Student: A tryptophan on a strand is the landmark of this site on a bacterial type II toxin-antitoxin system MqsA family antitoxin. The target's sequence is: MSDTSQICPICGGKKTKGKTTLSADLGSGVVVVREVEATICSQCGEEWIDDATARKLEDIVNDARVRQLQVEVAAMK

The starting design, a 69-residue minibinder, is: SKELLEFTKEQYAKYLKLPESEKFAAGREFIIELQRRQGLNPEEAEIPFFGNVEEIERLFEKTIRAFEN

Here is the predicted structure of the unmutated complex.
């Protein structure tokens, strides 16, 4: 972990670790994923995730789309 | 910087012309390259999660505002 990974690419503010709730629009439904580990910029509020987290989120969203769910609330483990 | 602002505006214009199926990949590519151009290229590339295309548009517009100031 380097100091450059804590700098927000948009506004130059500091990103700090936290947890957030993210959502994805399926068109016919929505998936909400709680307890997602992210870094959150204290200046502009943008929330950032790493590649491993993004892959898990993609799996959750794809599963909901295949199952044609209208609403699903999941938690990141 | 003026270079980053111009890059962002050019990418947004191209992004708007893309079919929706390609917009999510374009948004991801934009933010990765924006980081590289700033020397913020960590081995674990971090990106925003885009739940819909409106979030991508918001990111582009926020970035333009940030670099204009």

How do they meet?

Tutor: Every structure and binding effect here is computed, with nothing measured by experiment. The binder's second helix lies against that tryptophan, target Trp48, and target Pro9. The following loop makes backbone hydrogen bonds with target Ile49 and Asp25, and the third helix covers target Ile10. Both chains have a Glu46, so watch which is meant.

Student: What happens with p.Gln35Ile and p.Leu59Tyr in the binder?

Tutor: This mutant is predicted to bind far worse than the start. Originally, binder Gln35 in the second helix rests on target Pro9, and binder Leu59 in the third on target Ile10 and Glu46. The mutant cannot be placed reliably, so its contacts are unknown and neither substitution can be singled out.

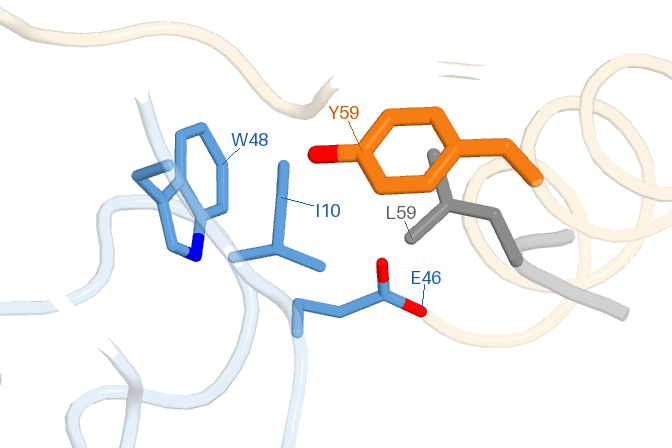
Binder p.Leu59Tyr, old side chain gray and new orange, with target Ile10, Glu46 and Trp48 in blue. Here and below, any dashes link polar atoms that lie close in one sampled model; the text counts only contacts that most of the models share.

Student: And p.Ile32Lys, in the second helix?

Tutor: Predicted affinity is about the same. The isoleucine has no consistent partner, whereas the lysine forms a salt bridge with target Asp51. Meanwhile, binder Gly51 loses its backbone bond to target Asp25, so gain and loss may cancel. The start remains the current lead.

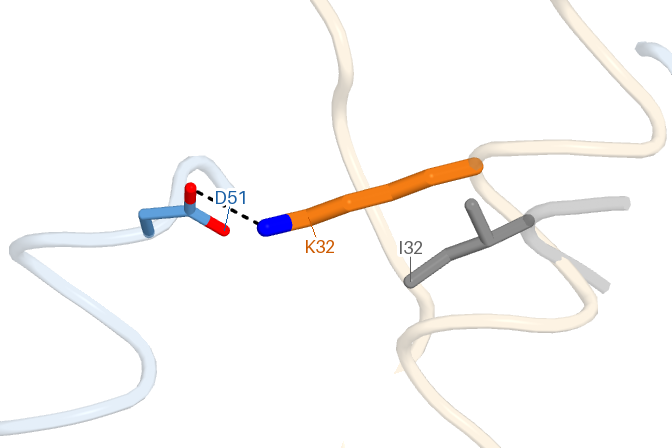
Binder p.Ile32Lys beside target Asp51.

Student: What about p.Leu59Ile with p.Thr63Ser, both in the third helix?

Tutor: The mutant is predicted to bind better and becomes the current lead. Binder position 59 still meets target Ile10 and Glu46, and position 63 still only grazes that isoleucine. The differences lie elsewhere: binder Phe67 reaches target Ile10, binder Glu46 leans on target Thr39, and binder Asn52 replaces Gly51 in bonding to the backbone of target Asp25. The reshaped helix may settle more comfortably, though the credit belongs to the pair.

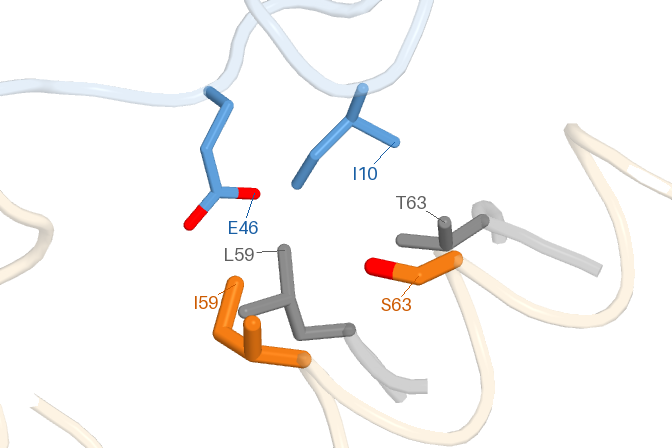
Binder p.Leu59Ile and p.Thr63Ser with target Ile10 and Glu46.

Student: Carrying those forward, what do p.Gln35Leu, p.Gln38Ala and p.Asn41Pro do?

Tutor: Predicted affinity is far lower, and no dependable complex emerges. In the current lead, both second-helix glutamines touch target Pro9, with binder Gln38 also bonding to its backbone, while the backbone of binder Asn41 in the loop bonds to target Thr4. Alanine has no side-chain amide and proline constrains a loop, so several causes are plausible.

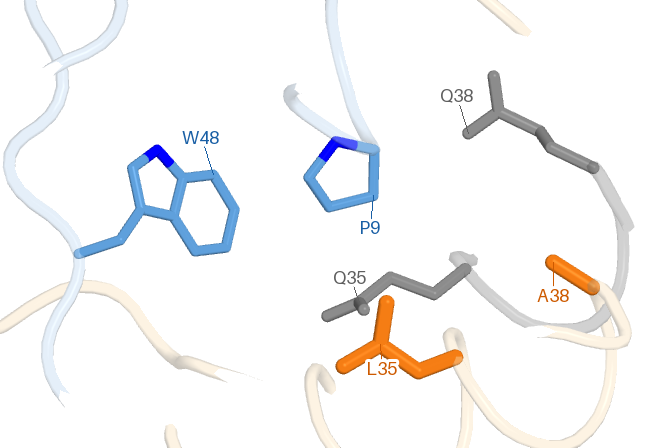
Binder p.Gln35Leu and p.Gln38Ala with target Pro9 and Trp48.

Student: How about p.Arg28Ala and p.Leu34Phe, in the second helix?

Tutor: That mutant is predicted to bind far worse. Binder Arg28 normally pairs with target Asp51, and binder Leu34 sits against target Pro9. Alanine cannot supply the charge and phenylalanine may be too bulky, but the mutant's position is too uncertain to confirm either idea.

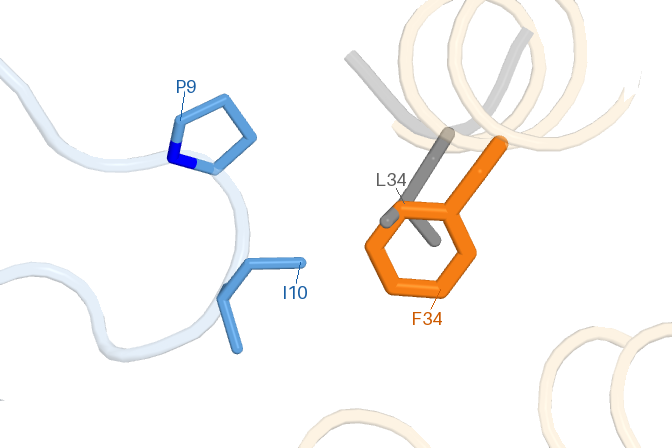
Binder p.Leu34Phe near target Pro9 and Ile10.

Student: What follows from p.Glu43Gln and p.Glu46Arg in the binder's loop?

Tutor: A large drop in predicted affinity. Binder Glu46 ordinarily makes a salt bridge with target Lys15 and a hydrogen bond with target Thr39. The arginine instead pairs with target Glu47 and touches target Leu22, while binder position 43, previously free, engages target Lys15 and Trp48. The binder shifts: its Glu44 takes over from its Ile47 in pairing with the backbone of target Ile49, and its Pro48 leaves the tryptophan. A positive charge probably sits poorly beside the lysine, pushing the loop out of register.

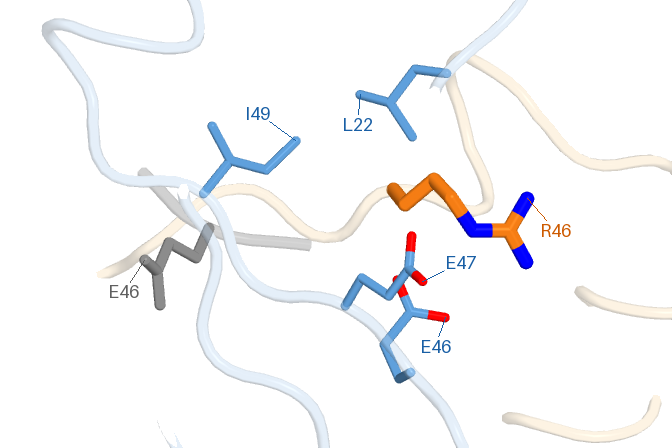
Binder p.Glu46Arg, with the old binder laid onto the new pose, among target Leu22, Glu46, Glu47 and Ile49.

Student: And p.Ile31Met with p.Glu46Gln?

Tutor: Predicted binding is essentially unchanged. In the second helix, methionine covers target Trp48 as isoleucine does. Glutamine gives up the salt bridge but hydrogen bonds to target Lys15 and Thr39, suggesting that a neutral polar group suffices. Nearby packing shows both gains and a loss, and neither substitution is kept.

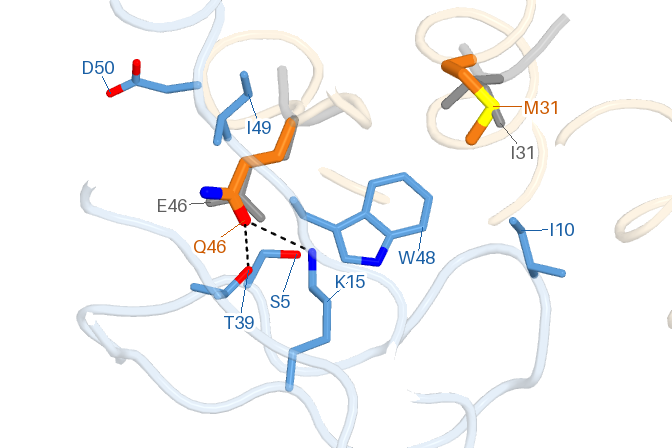
Binder p.Glu46Gln and p.Ile31Met with target residues including Lys15, Thr39 and Trp48.

Student: What of p.Gln35Lys, p.Glu43Met and p.Ile47Val?

Tutor: Together they are predicted to bind far worse, which the contacts do little to explain. The lysine still touches target Pro9, the methionine finds no stable partner, and the valine keeps the loop's backbone bond to target Ile49. Elsewhere, binder Ala45 gains a backbone bond to target Asp51, and binder Glu46 loses its packing against target Thr39.

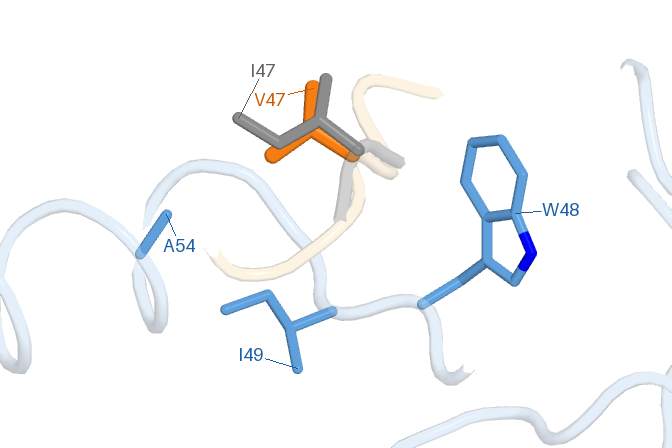
Binder p.Ile47Val with target Trp48, Ile49 and Ala54.

Student: What does p.Glu43Asp do alone?

Tutor: It leaves predicted affinity about level. Neither acid holds on to the target from this loop position, so shortening the side chain probably matters little. The current lead stands.

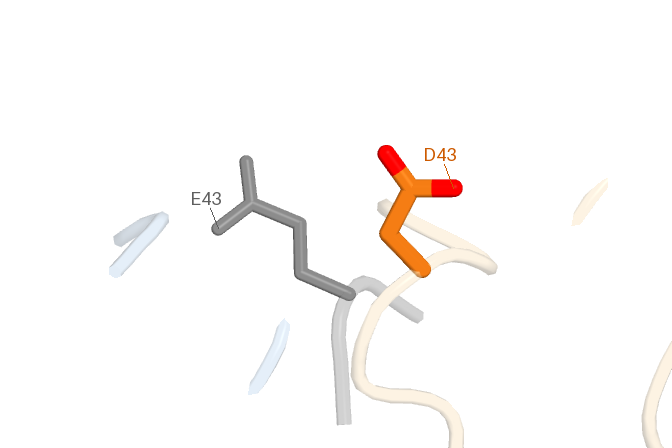
Binder p.Glu43Asp, with no target residue close enough to draw.

Student: How do p.Arg28Leu, p.Gly39Asp and p.Glu44Arg fare?

Tutor: The mutant is predicted to bind far worse and has no trustworthy placement. Leucine cannot reproduce the salt bridge from binder Arg28 to target Asp51. Binder Gly39 and Glu44 have no lasting target contacts, but replacing them could alter the loop, since glycine allows bends that other residues resist.

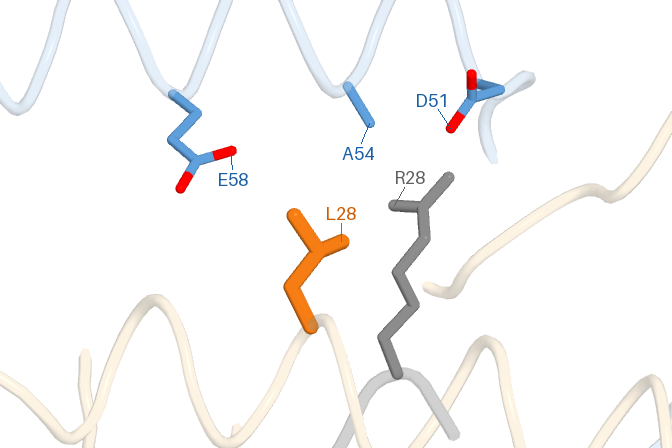
Binder p.Arg28Leu with target Asp51, Ala54 and Glu58.

Student: And p.Ala45Ile with p.Glu46Gln, both in the loop?

Tutor: There is no appreciable change in predicted affinity, and the pair is set aside. The alanine only brushes target Asp50 and Asp51, and the larger isoleucine stays similarly peripheral. Glutamine again trades the salt bridge for a hydrogen bond to target Lys15 and retains the one to target Thr39.

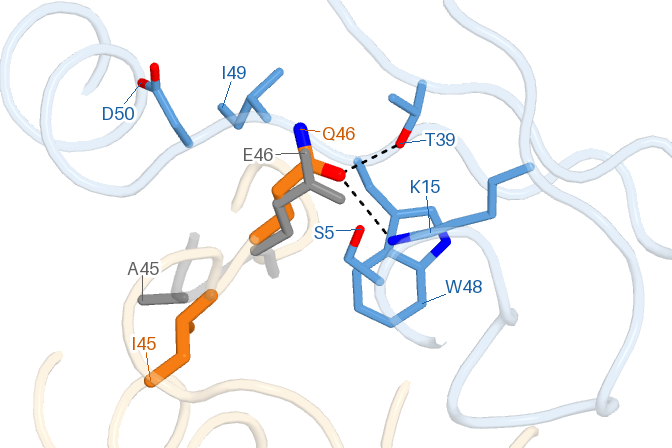
Binder p.Glu46Gln and p.Ala45Ile with target residues including Lys15, Thr39, Ile49 and Asp50.

Student: What about p.Gln38Asn with p.Ser63Val?

Tutor: Predicted affinity is lower. Asparagine, one carbon shorter than glutamine, loses the hydrogen bond to the backbone of target Pro9 and hardly reaches that residue. Valine meets target Ile10 more fully than serine does, but binder Ile59 loses that contact, and binder Leu40 leaves target Pro9. Either shorter reach or crowding could be responsible.

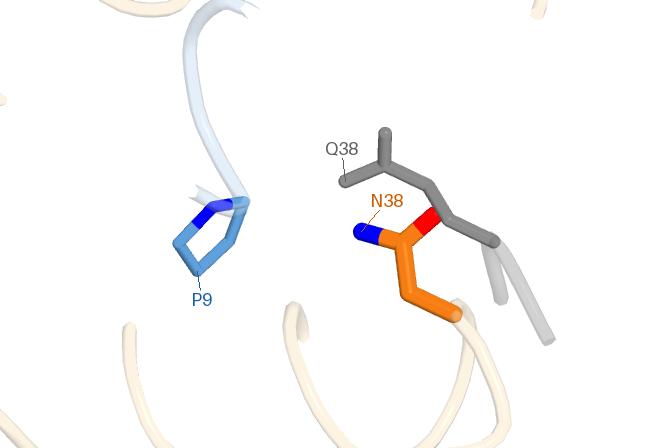
Binder p.Gln38Asn beside target Pro9.

Student: How does the mutant with p.Arg28Glu, p.Glu46Leu and p.Lys62Arg compare?

Tutor: It is predicted to bind far worse, with no reliable arrangement to inspect. Each original residue forms a salt bridge: binder Arg28 with target Asp51, binder Glu46 with target Lys15, and binder Lys62, in the third helix, with target Glu46. Reversing the first charge and removing the second polar group are plausible costs, though neither is isolated.

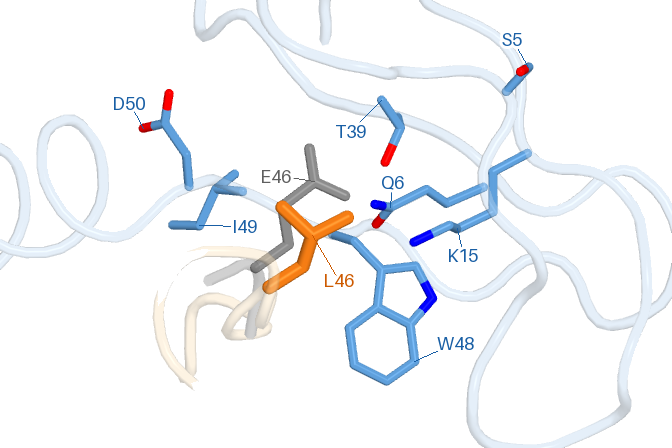
Binder p.Glu46Leu with target residues including Lys15, Thr39 and Trp48.

Student: And p.Ile31Met by itself?

Tutor: Predicted binding is much the same, so isoleucine stays. Both side chains lie against target Trp48, whose broad ring apparently accepts either a branched or a flexible hydrophobic partner.

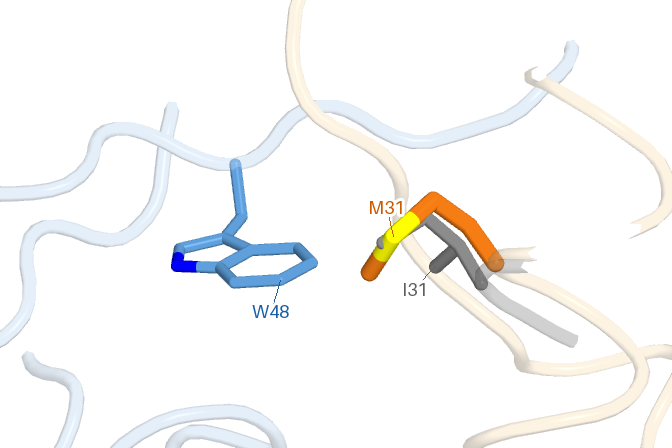
Binder p.Ile31Met beside target Trp48.

Student: What does p.Ile47Phe do in the loop?

Tutor: Predicted affinity is higher, making this mutant the current lead. The backbone bond to target Ile49 survives, and the phenylalanine adds packing against target Asp51. Binder Phe49 also gains contact with target Ser23 and Val61. The larger ring probably seats the loop more snugly, outweighing a new approach between the positive charges of binder Arg28 and target Arg55.

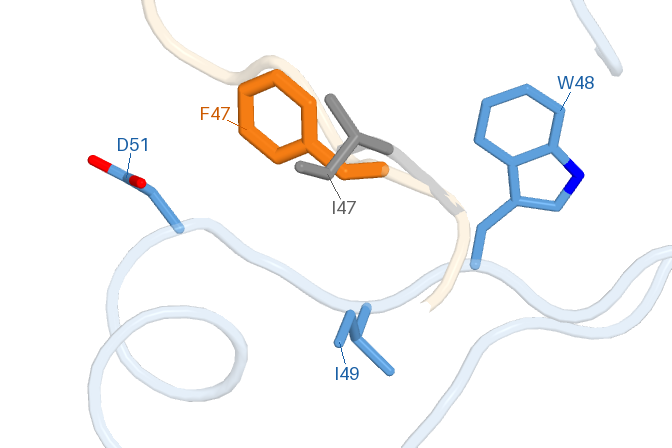
Binder p.Ile47Phe with target Trp48, Ile49 and Asp51.

Student: On that background, what about p.Glu46Gln, p.Glu61Leu and p.Lys62Phe?

Tutor: This mutant is predicted to bind better, and all three substitutions join the current lead. Binder Phe62 keeps the lysine's contacts with target Ile10 and Cys44, and lies against target Glu46 in place of a salt bridge. Binder Gln46 hydrogen bonds to target Lys15 and Thr39, while binder position 61, in the third helix, remains without a regular partner. Around target Pro9, binder Gln38 gains packing as binder Leu34 and Leu40 lose it. The ring may suit the largely nonpolar patch at target Ile10, but its contribution is not isolated.

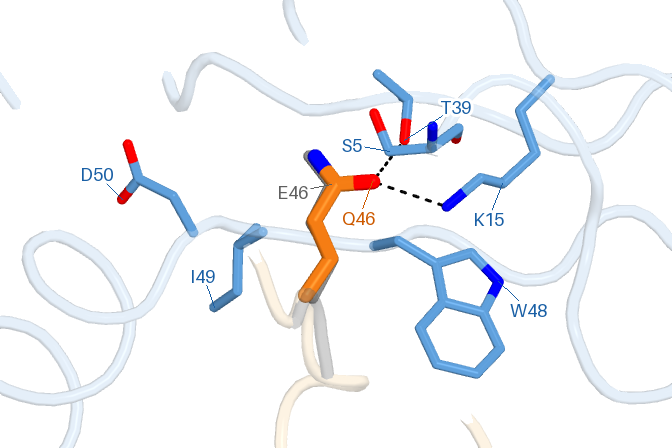
Binder p.Glu46Gln with target residues including Lys15, Thr39, Trp48 and Ile49.

Student: And p.Phe62Tyr?

Tutor: Predicted affinity holds roughly steady, and phenylalanine is retained. Either ring rests on target Ile10, Cys44 and Glu46, so the hydroxyl seems to add little.

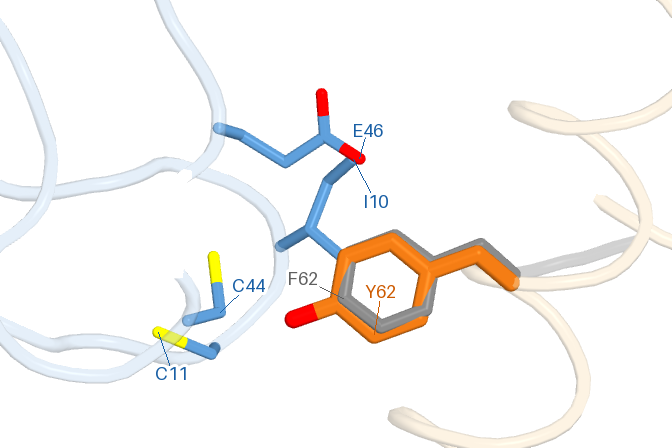
Binder p.Phe62Tyr with target Ile10, Cys11, Cys44 and Glu46.

Student: Which design comes out best overall?

Tutor: The one carrying p.Glu46Gln, p.Ile47Phe, p.Leu59Ile, p.Glu61Leu, p.Lys62Phe and p.Thr63Ser. It is predicted to bind far better than the start, with a confidently modelled interface. Its sequence is: SKELLEFTKEQYAKYLKLPESEKFAAGREFIIELQRRQGLNPEEAQFPFFGNVEEIERIFLFSIRAFEN

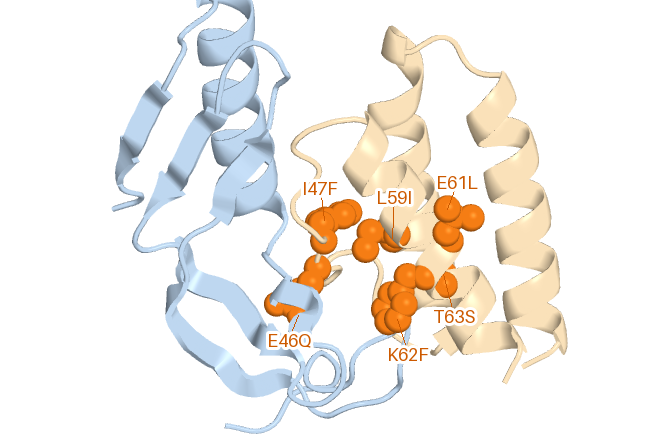
The whole final complex, target pale blue and binder pale orange, with side chains that differ from the start as orange spheres.

Student: So what does this target want from a binder?

Tutor: The predictions favor a loop whose backbone pairs with target Ile49, with phenylalanine at binder position 47 and with binder Phe49 against target Leu22, Leu57 and Val61. Binder position 46 suits glutamate or glutamine, bonding to target Lys15 and Thr39. Target Trp48 takes nonpolar cover from binder Pro48 and from isoleucine or methionine at binder position 31. Around target Ile10, the favored binder has Ile59, Ala66, Phe67 and an aromatic ring at 62, although the gains involving 59 and 62 come with other substitutions.

They also favor keeping binder Arg28 opposite target Asp51, and binder Gln35 and Gln38 against target Pro9. Every mutant that replaces one of these, or puts arginine or leucine at binder position 46, is predicted to bind worse. Each carries several substitutions, so individual blame is uncertain, but those are the changes to avoid.